# Designing a nanobody against ribonuclease P protein component 4

The target is ribonuclease P protein component 4 from candidate division MSBL1.

Target sequence: MGKMAGRSDLKKIALERVERLLDFASSVFKRRPDLAHRYAELAWKIKTRYNLRLPRRFKRKFCRKCQSFWAPGETCRVRLRPSSPPHLAITCLKCGYVQRIPYKE

Starting nanobody, numbered sequentially: QVQLVETGGGLVQAGGSLRLSCAASGRTRRTNIYAWFRQAPGTEREFVALIVLDLLEYYADSVKGRFVISRDNDKNMAYLQMNSLKSEDTAIYYCGASRSFELGNEVDDSYIKYWGQGTQVTVSS

In silico complex, binder last:
Amino acid sequence: MGKMAGRSDLKKIALERVERLLDFASSVFKRRPDLAHRYAELAWKIKTRYNLRLPRRFKRKFCRKCQSFWAPGETCRVRLRPSSPPHLAITCLKCGYVQRIPYKE
Amino acid sequence: QVQLVETGGGLVQAGGSLRLSCAASGRTRRTNIYAWFRQAPGTEREFVALIVLDLLEYYADSVKGRFVISRDNDKNMAYLQMNSLKSEDTAIYYCGASRSFELGNEVDDSYIKYWGQGTQVTVSS
Repeated sequence: MGKMAGRSDLKKIALERVERLLDFASSVFKRRPDLAHRYAELAWKIKTRYNLRLPRRFKRKFCRKCQSFWAPGETCRVRLRPSSPPHLAITCLKCGYVQRIPYKE
Repeated sequence: QVQLVETGGGLVQAGGSLRLSCAASGRTRRTNIYAWFRQAPGTEREFVALIVLDLLEYYADSVKGRFVISRDNDKNMAYLQMNSLKSEDTAIYYCGASRSFELGNEVDDSYIKYWGQGTQVTVSS
């Protein structure tokens, strides 16, 4: 009870902080892309430290290789490929990393 | 082979909320992407929001933070929850769907293969 409940509370607080950082990154990206990337890097550090499962709206907000903030069309490119095998491909335009996420048709 | 029907449009006061629904039928395995576009008279059709599988959501800057796209794959439905509506949101809203997709600097509607007939949203001041 105590360790599981205490750990759940810490993860909830950490998740709120990650969400706030990624929202800040989104809001400042156009005028301060350097700051958006810093916020994304910090969010990634918190996510990995607490082994967080992020909500869908935040899962693809940053590169897992270079931790850059992902803004589609500017810092990443997104393609849904329905063949051989079906996958979502997200290409980081900062470092060239391609994240491939398979899906079933 | 995919039919899309939008519902939920109507007249709403500025600051209010409205929820649009898009029902897909036919070969719904081809609805990997749902998107909402809108068009006001005398303007080009503009992107509003899209959802790719259960993996990624993307919004136009003009609606970010106010609109939420979602989907229910068991019911073959997509939804657009529109909050804090402004008169500038007045338009015909179209649901679109596609099997494949590319997102670059802007959403290219040429990837959208299936379109609904549209539903009117009117925001009064």

All structures here are computed, and every verdict on binding is a prediction from a modeled interface, not a measurement.

## 1. What do L55F and E57W do in CDR2?

The binder's L55 rests against target L88 and I101, while E57 forms a salt bridge with target R56. The variant is predicted to bind worse, so the starting design remains the baseline.

F55 keeps the leucine's contacts, and W57 lies against target R56 and R57. Although binder D54 now pairs with R56, losing an acid beside these arginines may be costly.

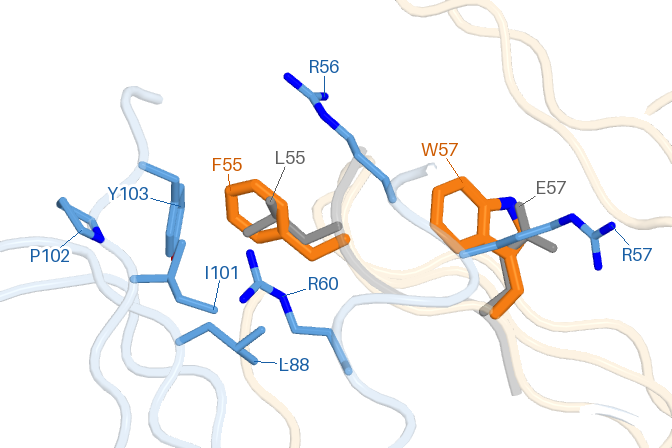
L55F and E57W near target R56, R57, L88 and I101, with old side chains gray, new ones orange and target residues blue. These views use one predicted model apiece and draw its polar contacts as dashes; only those that persist from model to model count as bonds in the text.

## 2. How do F101L and I112F fare in CDR3?

The binder's F101 makes a backbone hydrogen bond with target L80, and I112 has no lasting contact with the target. This variant scores above the baseline and replaces it.

L101 keeps the backbone bond, and F112 also makes no consistent contact, so the contacts leave the gain unexplained.

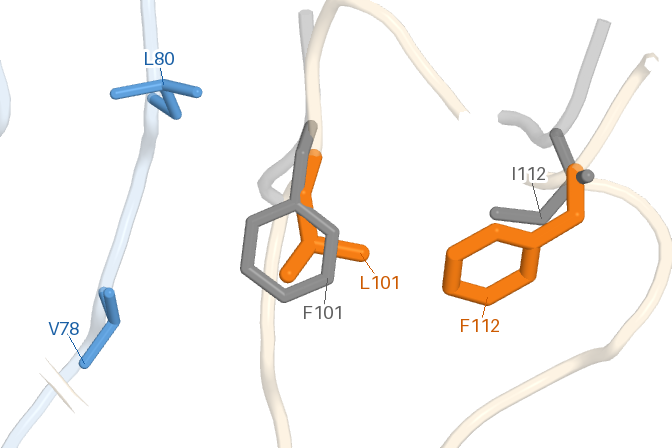
F101L and I112F, shown with target V78 and L80.

## 3. What happens with D54W and E57Q?

In the baseline, binder D54 lies against target R56, and E57 against target R57. Predicted binding is worse, and the changes are dropped.

W54 still meets R56, but Q57 only grazes R57, and binder N105 loses target G73. Removing negative charge from beside these arginines is a plausible cause.

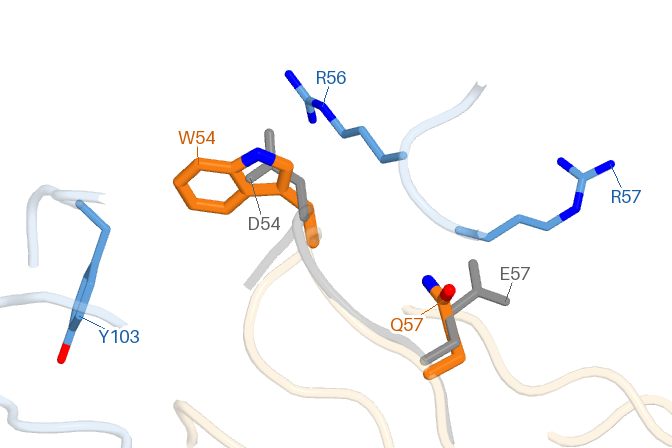
D54W and E57Q beside target R56 and R57.

## 4. Do E57D and L103I make a difference?

Binder E57 touches target R57. L103 sits against target P72 and V78, with a backbone hydrogen bond to V78. The variant scores level with the baseline, which stays.

I103 preserves the leucine's contacts, while D57 only brushes target R57 and K61. Both changes conserve side-chain chemistry, which may be why the result moves so little.

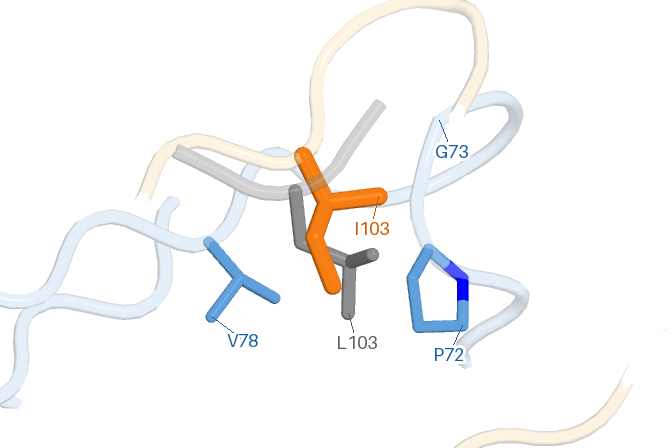
L103I beside target P72, G73 and V78.

## 5. What if I33A accompanies E57D?

The binder's I33, in CDR1, leans on target L80, and E57 on target R57. The pair is predicted to bind better and becomes the baseline.

D57 now forms salt bridges with target R57 and K61. A33 hardly reaches L80, but binder L53 gains contact there, and N32 hydrogen-bonds to target Y103. Since E57D brought no gain alongside L103I, the smaller residue at 33 may let the loops settle differently.

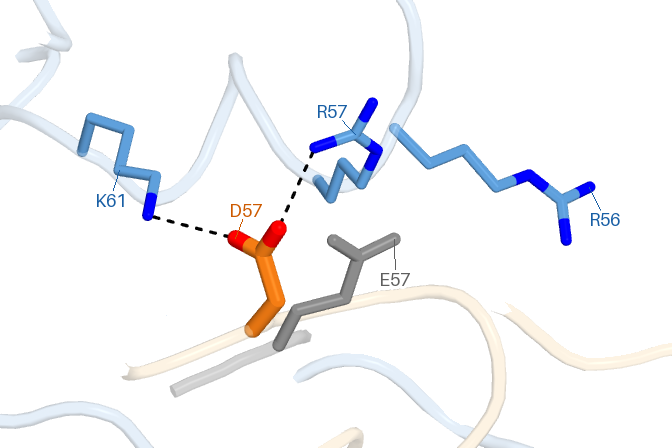
E57D near target R56, R57 and K61.

## 6. Where do L103S and G104S lead?

Binder L103 covers target P72 and V78 and bonds to the V78 backbone, while G104 skims P72 and G73. The variant scores below the baseline and is set aside.

S104 reaches V78, but S103 loses the backbone bond and most of its packing. Salt bridges from binder D57 to target K61 and binder E102 to target R79 also disappear. Serine is probably too small and polar to replace leucine on this hydrophobic patch.

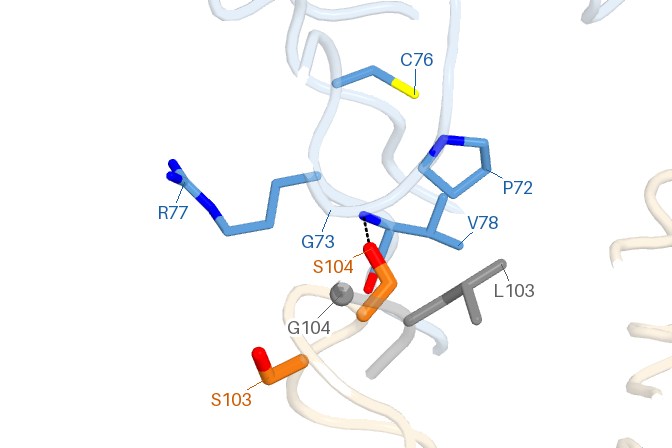
L103S and G104S near target P72, G73 and V78.

## 7. What about V52G with N105G?

The binder's V52 contacts target L80, and N105 contacts target G73. This variant is predicted to bind far worse, leaving the baseline in place.

No reliable bound arrangement emerges, so there are no new contacts to read. Glycine at 52 removes a hydrophobic side chain and may loosen CDR2, but this variant cannot separate the two changes.

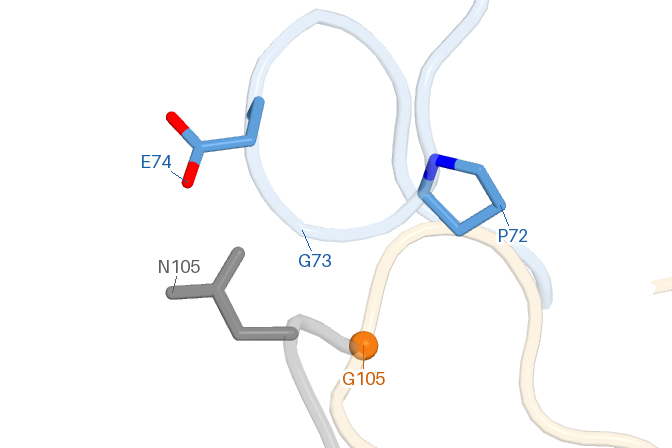
N105G near target P72, G73 and E74, with the variant laid onto the baseline's pose.

## 8. What comes of Y58H and G104T?

Binder Y58 rests on target P72, and G104 has only glancing contact with P72 and G73. Predicted binding improves, and both changes carry forward.

H58 stays on P72, T104 lies against target R77, and binder V52 gains target L88. Threonine offers a packing surface that glycine lacks, which may help, though histidine could contribute too.

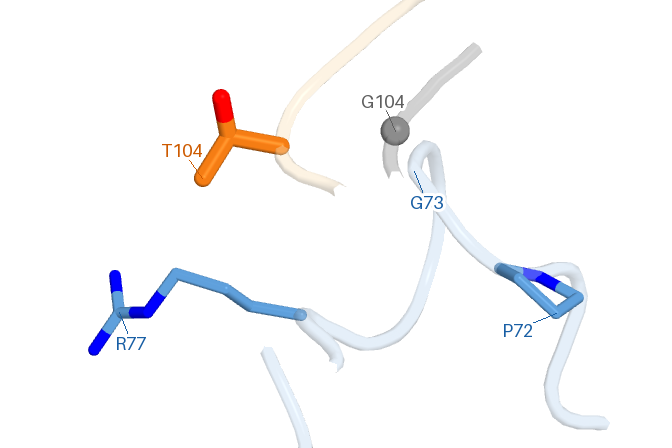
G104T near target P72, G73 and R77.

## 9. How does the interface respond to L55R and L101A?

The binder's L55 touches target R56, L88 and I101. Its L101 lies against target L80 and bonds to that residue's backbone. The variant scores far below the baseline and is discarded.

A101 keeps its L80 contacts, but R55 brings positive charge close to target R56 and R60, making repulsion the likeliest explanation. Binder N32 also loses target Y103.

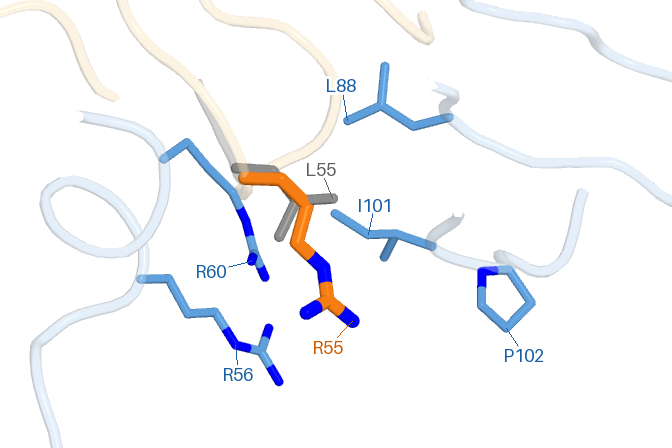
L55R among target R56, R60, L88 and I101.

## 10. Do R30K and L56M shift the prediction?

Binder R30 has no persistent target contact, while L56 sits among target R60, P72 and V78. Predicted binding is about the same, so the baseline stands.

The binder's new K30 touches target E105, and M56 trades P72 for target I90. Binder D61 loses its salt bridge to the target's K30. Gains and losses may cancel, with methionine preserving the hydrophobic character at 56.

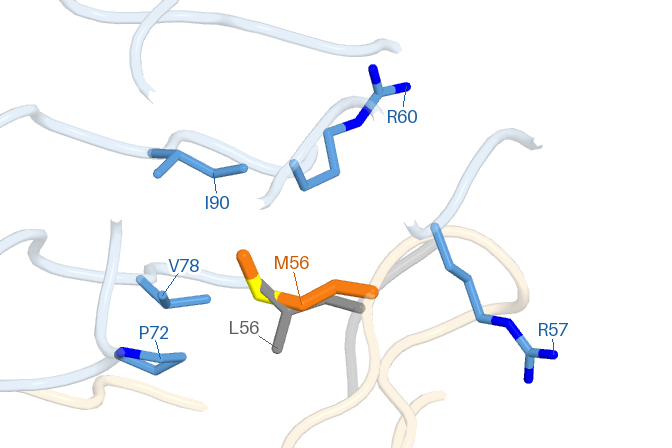
L56M among target R60, P72, V78 and I90.

## 11. What follows from N32R and D54E?

Binder N32 contacts target L80 and Y103 and hydrogen-bonds to Y103 and E105. D54 now has a salt bridge with target R56. The variant scores roughly even with the baseline and is not kept.

R32 retains the L80 and Y103 contacts and forms a salt bridge with E105. However, E54 scarcely meets R56, and binder D57 loses its bridge to target K61, perhaps offsetting that gain.

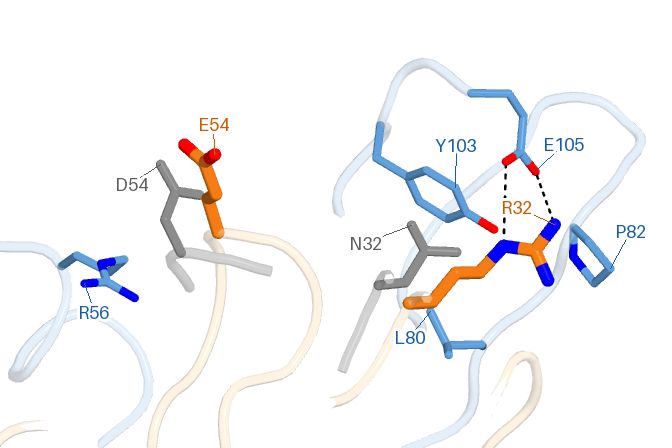
N32R and D54E near target R56, L80, Y103 and E105.

## 12. How does L55D fare with N105G?

The binder's L55 lies against target R56, L88 and I101, and N105 only grazes target G73. This combination is predicted to bind better and takes over as the baseline.

D55 forms salt bridges with R56 and R60 while still touching L88, and G105 remains marginal. Aspartate complements the charges that arginine appeared to repel, so it is the likelier source of the gain, though it is not tested alone.

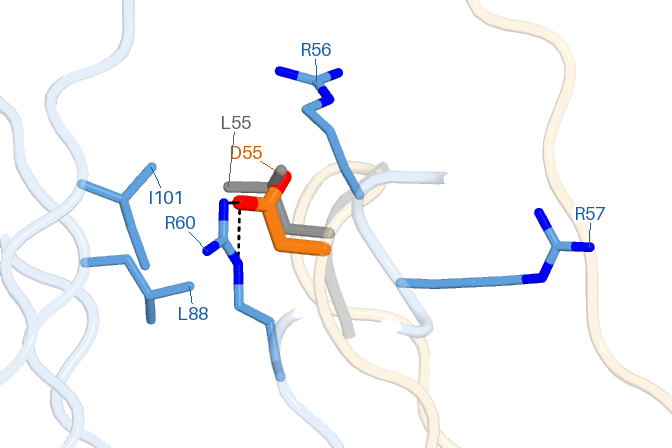
L55D among target R56, R60 and L88.

## 13. What is the effect of L56Q and D57Y?

Binder L56 nestles against target P72 and V78, and D57 makes a salt bridge with target K61. The prediction is for far worse binding, and neither change is kept.

Q56 makes only faint contacts, while Y57 lies against target R57 without the K61 bridge. Binder V52 and L103 lose packing too. The pair probably weakens hydrophobic contact and charge pairing at once.

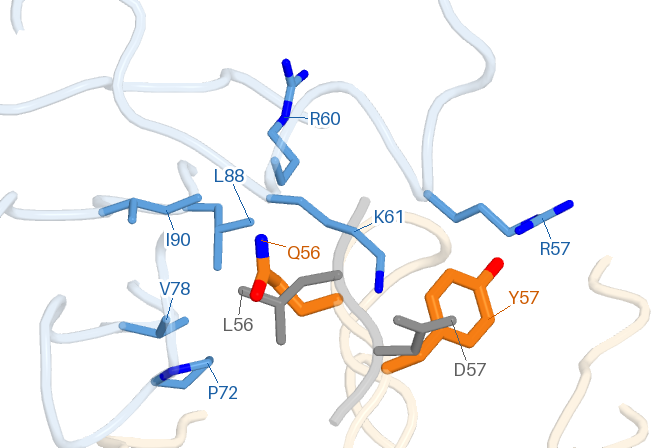
L56Q and D57Y near target R57, K61, P72 and V78.

## 14. What if V52G is paired with R99Q?

Binder V52 touches target L80 and L88. R99 lies on target P82 and forms a salt bridge with E105. The variant falls far below the baseline, which is retained.

Again, no trustworthy pose emerges. Both V52G variants behave this way, whereas N105G has since been tolerated, pointing to valine as an important support. Losing the charge at 99 may add to the damage.

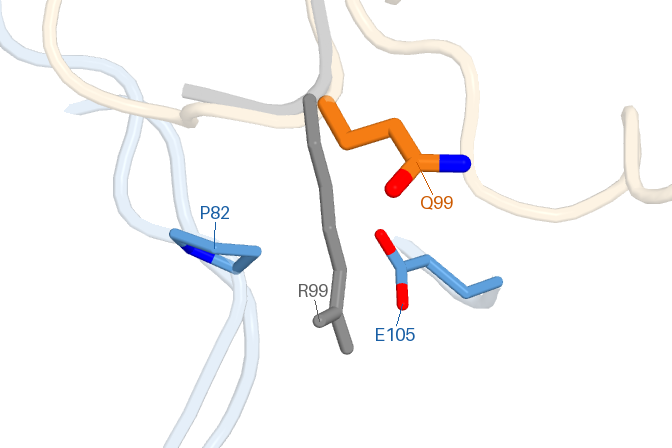
R99Q near target P82 and E105, with the variant laid onto the baseline's pose.

## 15. What do H58L and R99F bring?

The binder's H58 contacts target P72, while R99 meets P82 and pairs with E105. The variant is predicted to bind worse and goes no further.

L58 and F99 keep the proline contacts, but the salt bridge disappears, as does binder N32's hydrogen bond to E105. Leaving that target acid without these partners may explain the drop.

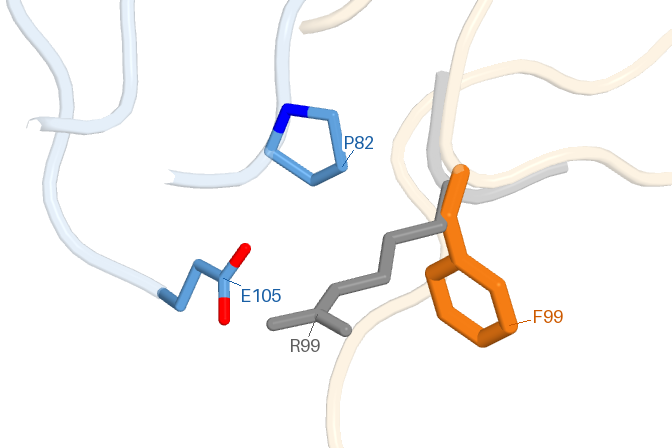
R99F beside target P82 and E105.

## 16. How do R29K and A33V compare?

Binder R29 touches target E105, and A33 just brushes target L80. The variant scores about the same as the baseline, so it is not adopted.

K29 and V33 repeat those contacts, while a little packing is gained and lost elsewhere. Keeping the charge at 29 and a light touch at 33 appears to preserve the fit.

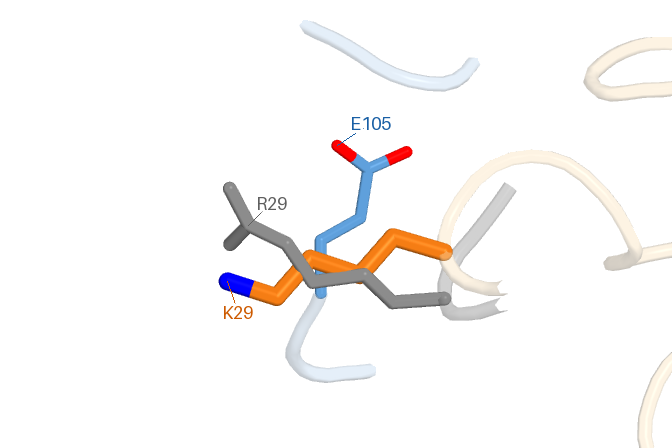
R29K beside target E105.

## What does this target want from a binder?

The best design is variant 12, carrying I33A, L55D, E57D, Y58H, F101L, G104T, N105G and I112F. It is predicted to bind far better than the start, with a confidently modeled interface.

Final sequence: QVQLVETGGGLVQAGGSLRLSCAASGRTRRTNAYAWFRQAPGTEREFVALIVLDDLDHYADSVKGRFVISRDNDKNMAYLQMNSLKSEDTAIYYCGASRSLELTGEVDDSYFKYWGQGTQVTVSS

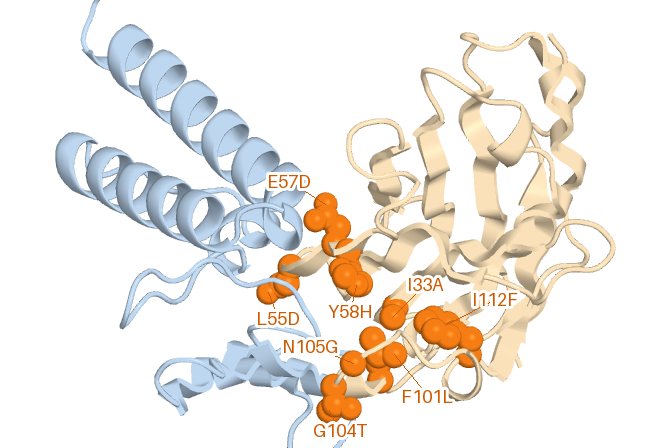
The final complex, with the target pale blue, the binder pale orange and side chains that differ from the start as orange spheres.

The predictions favor matching charges around a hydrophobic center, though paired changes leave individual contributions uncertain. Aspartates at binder 55 and 57 suit the target's basic R56, R60 and K61. Binder D61 and E102 pair with target K30 and R79, while R99 and N32 give target E105 a positive charge and a hydrogen-bond donor.

In the center, the models favor hydrophobic side chains at binder 52 and 53 against target L80 and L88, and at 56 and 103 against P72 and V78. Binder 101 and 103 also anchor CDR3 through backbone bonds to target L80 and V78. Histidine at 58 and threonine at 104 fit alongside target P72 and R77.

The predictions argue against glycine at binder 52, positive charge at 55, polar replacements at 56 or 103, and giving up the acid at 57 or the arginine at 99.